The target was an HTH cro/C1-type domain-containing protein from Alicyclobacillaceae.

Target sequence (residues written without a prefix): MSDLQKYLEKRLENHEFRKAWEESRLEHEVARQLIQLRMKSGLTQEQLAEKVHTKQSEIARIENGKQNISIDKLKKIAEAMGGTVDIQITSVPECQKQ

Starting antibody Fv (heavy chain H: and light chain L:, each numbered sequentially): VH: EVQLVESGGGLVKPGGSLRLSCAASGYTFTDYYIHWVRQAPGKGLEWIGYIYPKNDYTHYNEKFKTRFTISVDKAKNSAYLQMNSLRAEDTAVYYCTRNLFPTNALAYWGQGTLVTVSS VL: DIQMTQSPSSLSASVGDRVTITCRASEDIDDVLAWYQQKPGKVPKLLIYDASILETGVPSRFSGTGSGTDYTLTISSLQPEDVATYFCQQYLETPFTFGQGTKLEIK

All structures were models, and every effect on binding described here came from a computed interface score rather than an experiment.

The first mutant combined H:Y33E in CDR-H1 with L:D31R in CDR-L1, and it was superior to the starting design by the score. H:Y33 had hydrogen-bonded to R38 and rested against T44, and the glutamate kept only the T44 contact. L:D31 had formed a salt bridge with K66, whereas the arginine just grazed N64. Elsewhere, H:Y50 gained contact with E46 and the H:P102 backbone bonded to R38, while H:F101 left D3. Both mutated sites gave up polar contacts, so the gain had no obvious source, and neither mutation could be credited alone. The pair became the baseline.

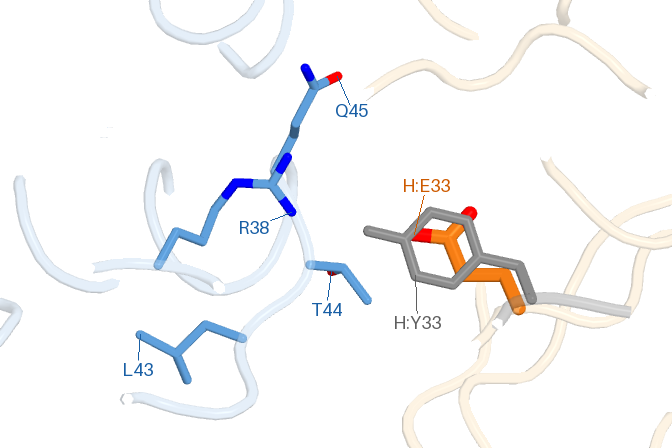
H:Y33E beside R38, L43, T44 and Q45, with the old side chain in gray, the new one in orange and target residues in blue. These views use one predicted model apiece and draw its polar contacts as dashes; a bond that most other predictions lack is treated as absent in the text.

H:K54R, in CDR-H2, left predicted binding about the same. Lysine and arginine both lay against G42, in a target loop. One long, positive side chain apparently served as well as the other, and the baseline kept its lysine.

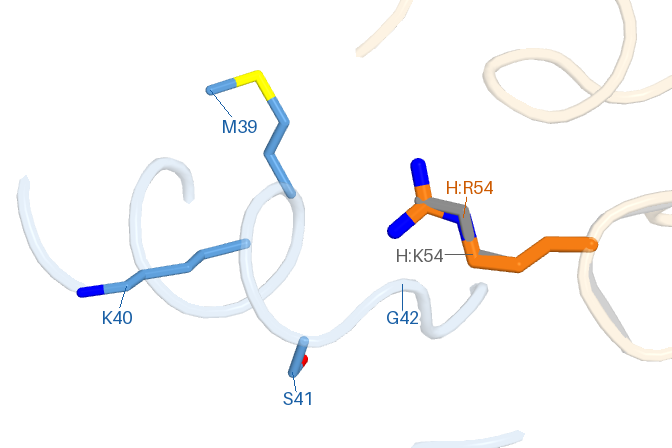
H:K54R near M39, K40, S41 and G42, with the old binder laid onto the new pose.

H:Y52W, also in CDR-H2, was predicted to diminish binding. The tyrosine had covered G42, L43 and T44 along that loop. Tryptophan still reached G42 and T44 but missed L43, and nearby H:N55 lost its hydrogen bond to the G42 backbone. The larger ring probably fitted the loop less closely and disturbed its neighbor, so the tyrosine stayed.

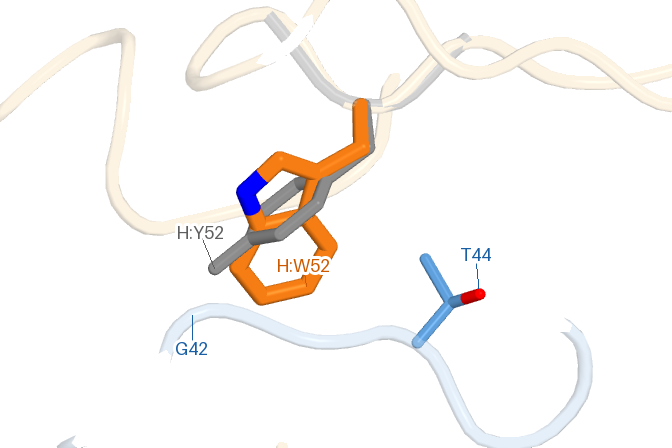
H:Y52W with G42 and T44, the old binder laid onto the new pose.

With H:N99Q in CDR-H3, the design was superior by the score. Neither asparagine nor glutamine touched the target consistently, so the contacts did not explain the result. The extra methylene may have affected how the CDR was supported from within. The mutation joined the baseline.

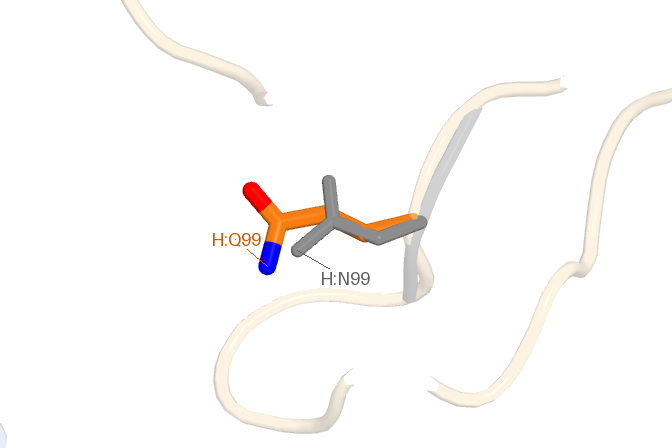
H:N99Q, with the old binder laid onto the new pose and no target residue close enough to draw.

The CDR-L2 mutations L:I53D and L:T56K together proved inferior by the score. L:I53 had nestled against K10, R11 and N14. Aspartate formed a salt bridge with R11 but no longer reached the other two, while L:56 only brushed K10 as either threonine or lysine. The new charge pair may have been a poor trade for broad packing, although the added lysine near K10 could also have contributed. Neither mutation was kept.

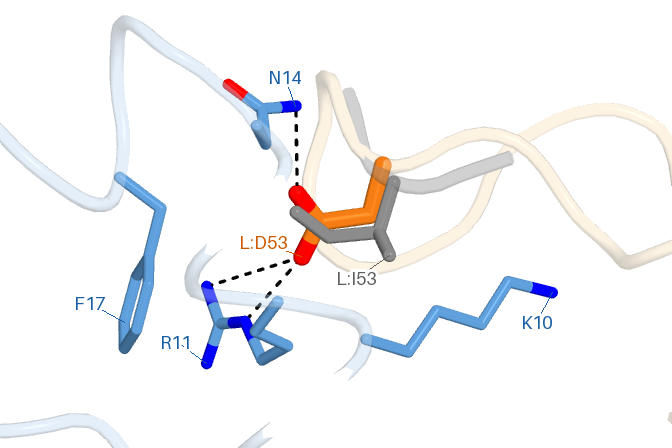
L:I53D among K10, R11, N14 and F17.

L:V32Q in CDR-L1 was predicted to boost binding. Valine had made only glancing contact with N64. The longer glutamine packed against A60 and N64 and hydrogen-bonded to the A60 backbone, suggesting that this helix suited a side chain with more reach and a polar tip. L:D30 also gained a hydrogen bond to N64, L:E93 met S57, and the L:T94 backbone bonded to Q56. The salt bridge from L:D30 to R61 and the backbone bond from H:P102 to R38 were lost. This mutant became the baseline.

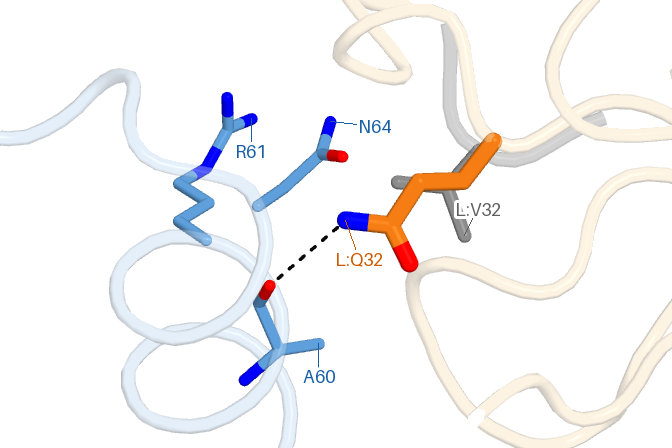
L:V32Q next to A60, R61 and N64.

H:P102L, in CDR-H3, was far inferior by the score. Proline had sat against Y7 and I35, and leucine retained both while adding M39. Its neighbor H:F101, however, lost I35 and picked up Y7, while H:Y32 stopped packing against D3 and L:Q32 against A60. A new hydrogen bond from L:E93 to S57 did not compensate. Proline restricts the backbone and probably held CDR-H3 in a shape that suited this hydrophobic patch. It remained in the baseline.

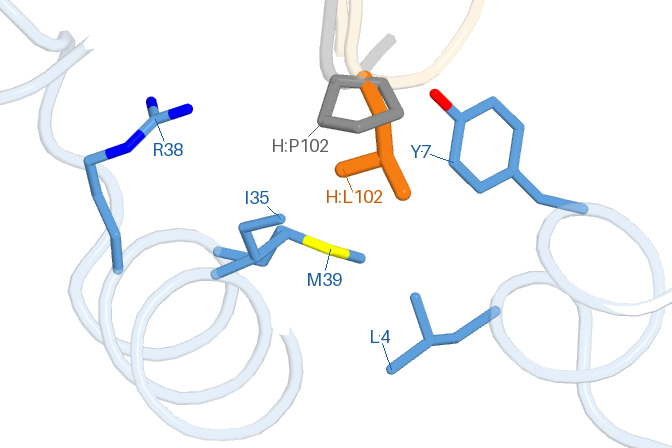
H:P102L with L4, Y7, I35, R38 and M39.

The CDR-H1 mutation H:Y32H gave a predicted boost in binding. Like tyrosine, histidine both packed against D3 and hydrogen-bonded to it. The differences lay elsewhere: H:P102 gained L4 and L:T94 bonded to E46, while H:E33 left T44 and L:R31 lost a salt bridge that it had been making with E16 in the baseline. The smaller ring may have let the antibody settle more favorably while still serving D3. The histidine was carried forward.

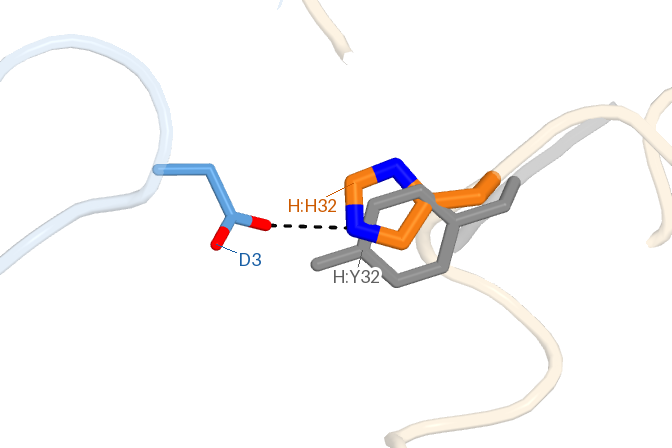
H:Y32H beside D3.

H:Y52D was predicted to diminish binding sharply and was discarded. Of the G42, L43 and T44 stretch covered by tyrosine, aspartate reached only T44. H:N55 again lost its bond to the G42 backbone, H:P102 left L4, and L:Q32 left N64. Contacts returned between H:E33 and T44, the H:P102 backbone and R38, and L:R31 and E16, without offsetting the loss. Since both a larger ring and a small acid had fared worse, this loop seemed to favor the particular size and shape of tyrosine.

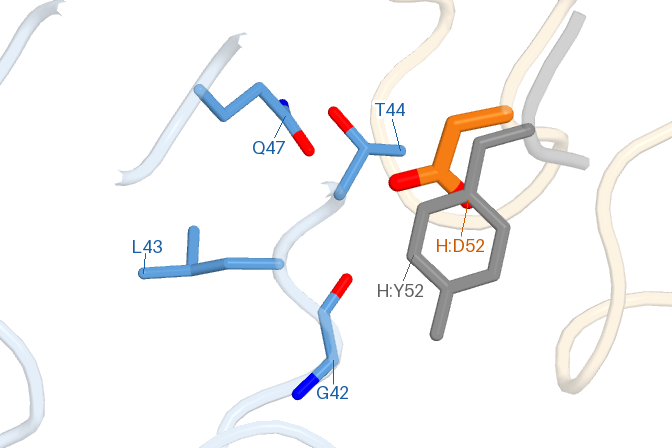
H:Y52D near G42, L43, T44 and Q47.

H:K54R, tried on the updated baseline, was again about level by the score. Here lysine only skimmed M39 and G42, while arginine made firmer contact with G42. That closer approach apparently added little, and lysine was retained.

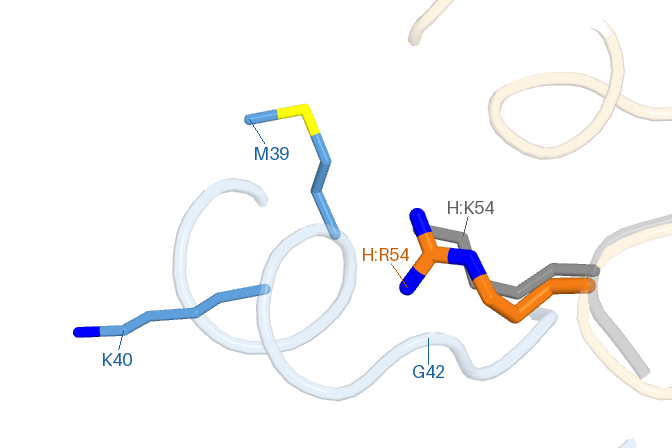
H:K54R alongside M39, K40 and G42.

For H:Y50K in CDR-H2, predicted binding was essentially unchanged. Tyrosine had packed against and hydrogen-bonded to both T44 and E46, and lysine replaced all of this with a salt bridge to E46. H:D31 gained M39 and H:Y57 gained T44, but H:E33 now lay close to the like-charged E46. H:H59 and L:T94 lost their contacts with E46, and L:I53 stopped packing against K10. Gains and losses appeared to cancel, and the baseline stood.

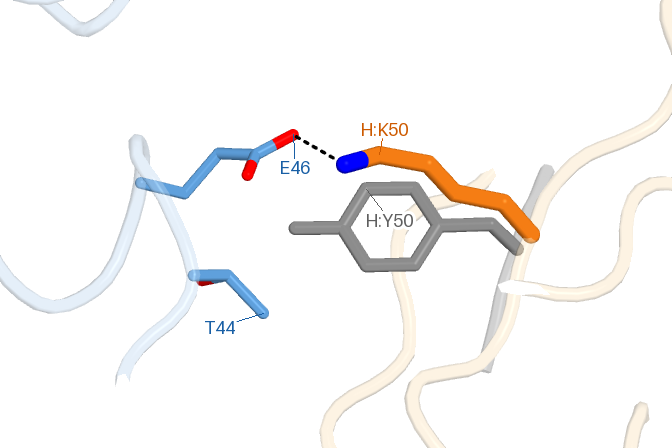
H:Y50K with T44 and E46.

H:F101G in CDR-H3 made the design far inferior by the score. The phenyl ring had lain against I35 and M39, and glycine made no lasting contact with the target. L:T94 also lost its bond to E46. H:R98 formed a salt bridge with D3 and H:E33 returned to T44, but these seemed a poor substitute for covering hydrophobic helix surface. Glycine may also have loosened the CDR. The mutation was dropped.

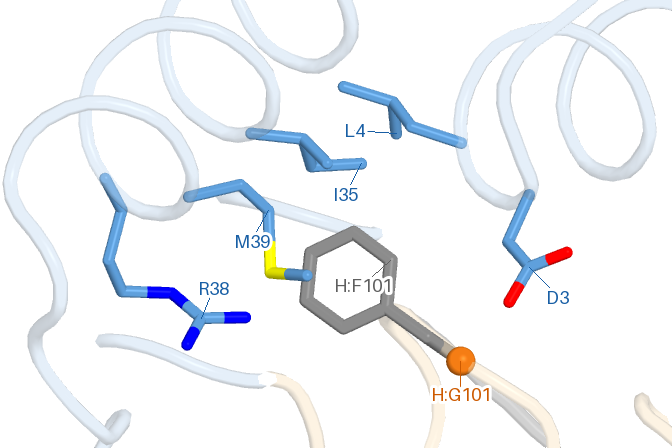
H:F101G facing D3, L4, I35, R38 and M39.

A large predicted drop in binding followed H:H59P in CDR-H2. Histidine had leaned against E46, whereas proline had no stable contact with the target. H:E33 ended up near the negative charge of E46, and the light chain lost contacts from L:Q32 to N64, L:E93 to S57 and L:T94 to E46. Proline lacks a backbone NH and may have distorted the local structure, which would fit losses spread over both chains. The baseline kept histidine.

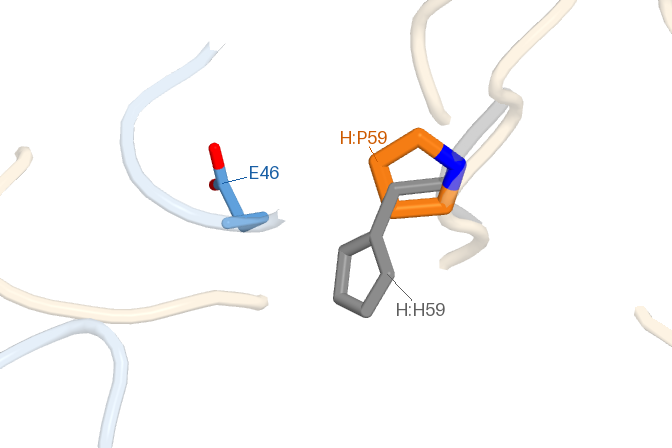
H:H59P next to E46.

L:L54I, in CDR-L2, made no appreciable difference by the score. Both residues hydrogen-bonded to K10 through their own backbone, an interaction that a similar side chain would be expected to preserve. Leucine stayed in place.

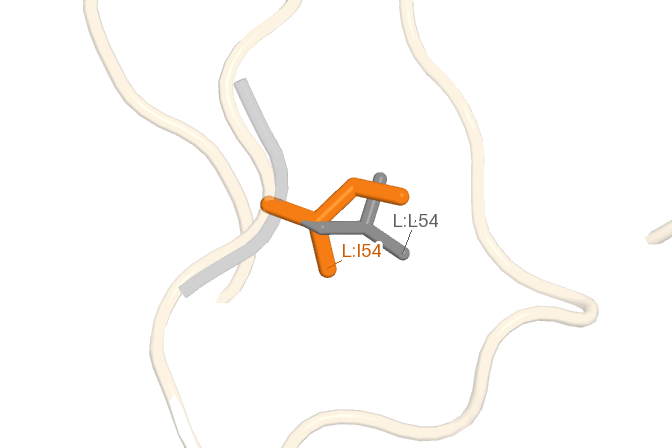
L:L54I, with no target residue near enough to be drawn.

H:F101Y was inferior by the score and was not adopted. Tyrosine kept the packing on I35 and M39, extended it to D3 and L4, and hydrogen-bonded to the I35 backbone. Meanwhile H:H32 stopped packing against D3 and L:T94 lost its bond to E46. The added contacts did not account for the decline, though burying a hydroxyl may have cost more than its bond returned. Taken with the glycine result, this suggested that the site preferred a fully nonpolar ring.

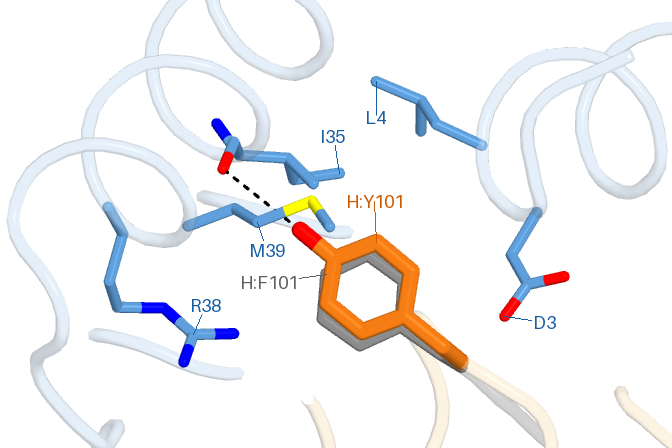
H:F101Y among D3, L4, I35, R38 and M39.

The CDR-L3 mutation L:L92T was predicted to diminish binding. Leucine had spanned S57 and R61, with its backbone bonded to Q56. Threonine kept the backbone bond and R61 but lost S57, and L:Q32 no longer bonded to the A60 backbone. H:E33 regained T44 and L:R31 regained its salt bridge with E16. The shorter, more polar side chain probably covered the helix less well, and the baseline was left unchanged.

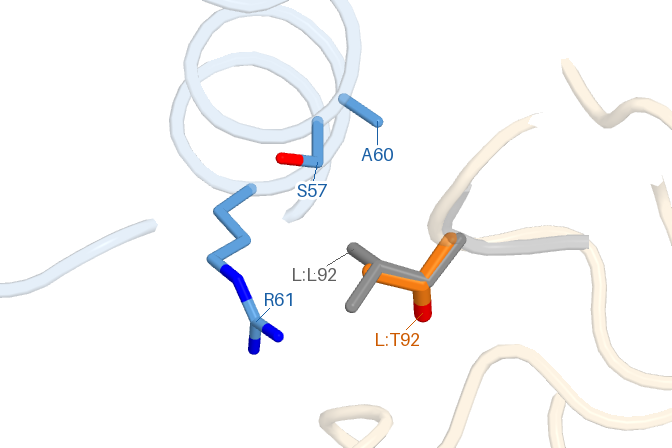
L:L92T beside S57, A60 and R61.

H:N55D in CDR-H2 came out far inferior by the score and was rejected. Asparagine had hydrogen-bonded to Q47 and the G42 backbone. The mutant could not be placed on the target reliably, so its contacts were unknown. Charged aspartate cannot donate hydrogen bonds as the amide can, and it might also have been repelled by E46 and E50, but both explanations remained conjecture.

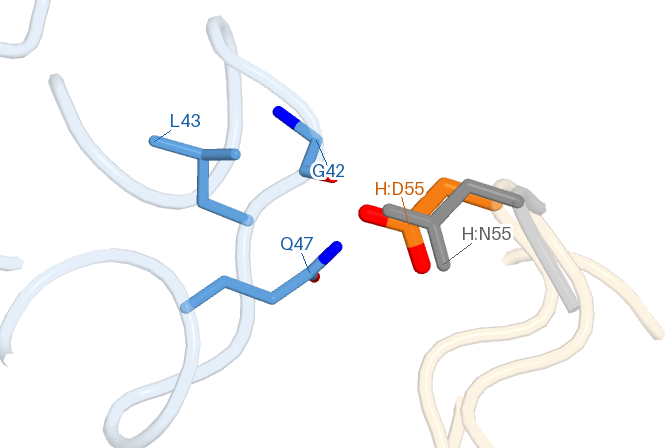
H:N55D near G42, L43 and Q47, with the mutant laid onto the earlier design's pose.

The best design overall carried H:Y32H, H:Y33E, H:N99Q, L:D31R and L:V32Q. It was far superior to the starting antibody by the score, and its interface was modelled with confidence.

Final sequence: VH: EVQLVESGGGLVKPGGSLRLSCAASGYTFTDHEIHWVRQAPGKGLEWIGYIYPKNDYTHYNEKFKTRFTISVDKAKNSAYLQMNSLRAEDTAVYYCTRQLFPTNALAYWGQGTLVTVSS VL: DIQMTQSPSSLSASVGDRVTITCRASEDIDRQLAWYQQKPGKVPKLLIYDASILETGVPSRFSGTGSGTDYTLTISSLQPEDVATYFCQQYLETPFTFGQGTKLEIK

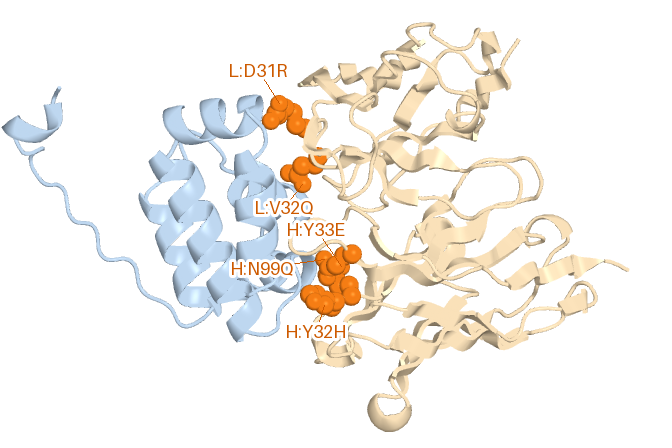
The whole final complex, with the target in pale blue, the binder in pale orange and the side chains that differ from the start as orange spheres.

On the heavy chain, the predictions favored nonpolar rings against the patch formed by L4, Y7, I35 and M39: phenylalanine at H:101 and a rigid proline at H:102. Beside them, D3 was better served by histidine than by tyrosine at H:32. The loop from G42 to T44 and the helix after it favored tyrosine at H:52, a neutral amide at H:55 and histidine over proline at H:59. E46 accepted either tyrosine or lysine at H:50. Glutamine was preferred at H:99, for reasons the contacts did not show.

On the light chain, the predictions favored a glutamine at L:32 long enough to reach the A60 backbone and N64, and leucine at L:92 across S57 and R61. Isoleucine at L:53 against K10, R11 and N14 was also favored, although its replacement was tested only in a pair. H:Y57 on E46, Q47 and E50, and L:D50 on Y7 and R11, contributed contacts in the final model but were never varied. Conservative swaps at H:54 and L:54 mattered little.

The predictions argued against acids at H:52 and H:55, extra bulk at H:52, removing or hydroxylating the H:101 ring, and changing proline at H:102 or introducing it at H:59. An added salt bridge or hydrogen bond was not enough by itself, and the favored designs generally preserved close packing and the hydrogen bonds to the target's backbone.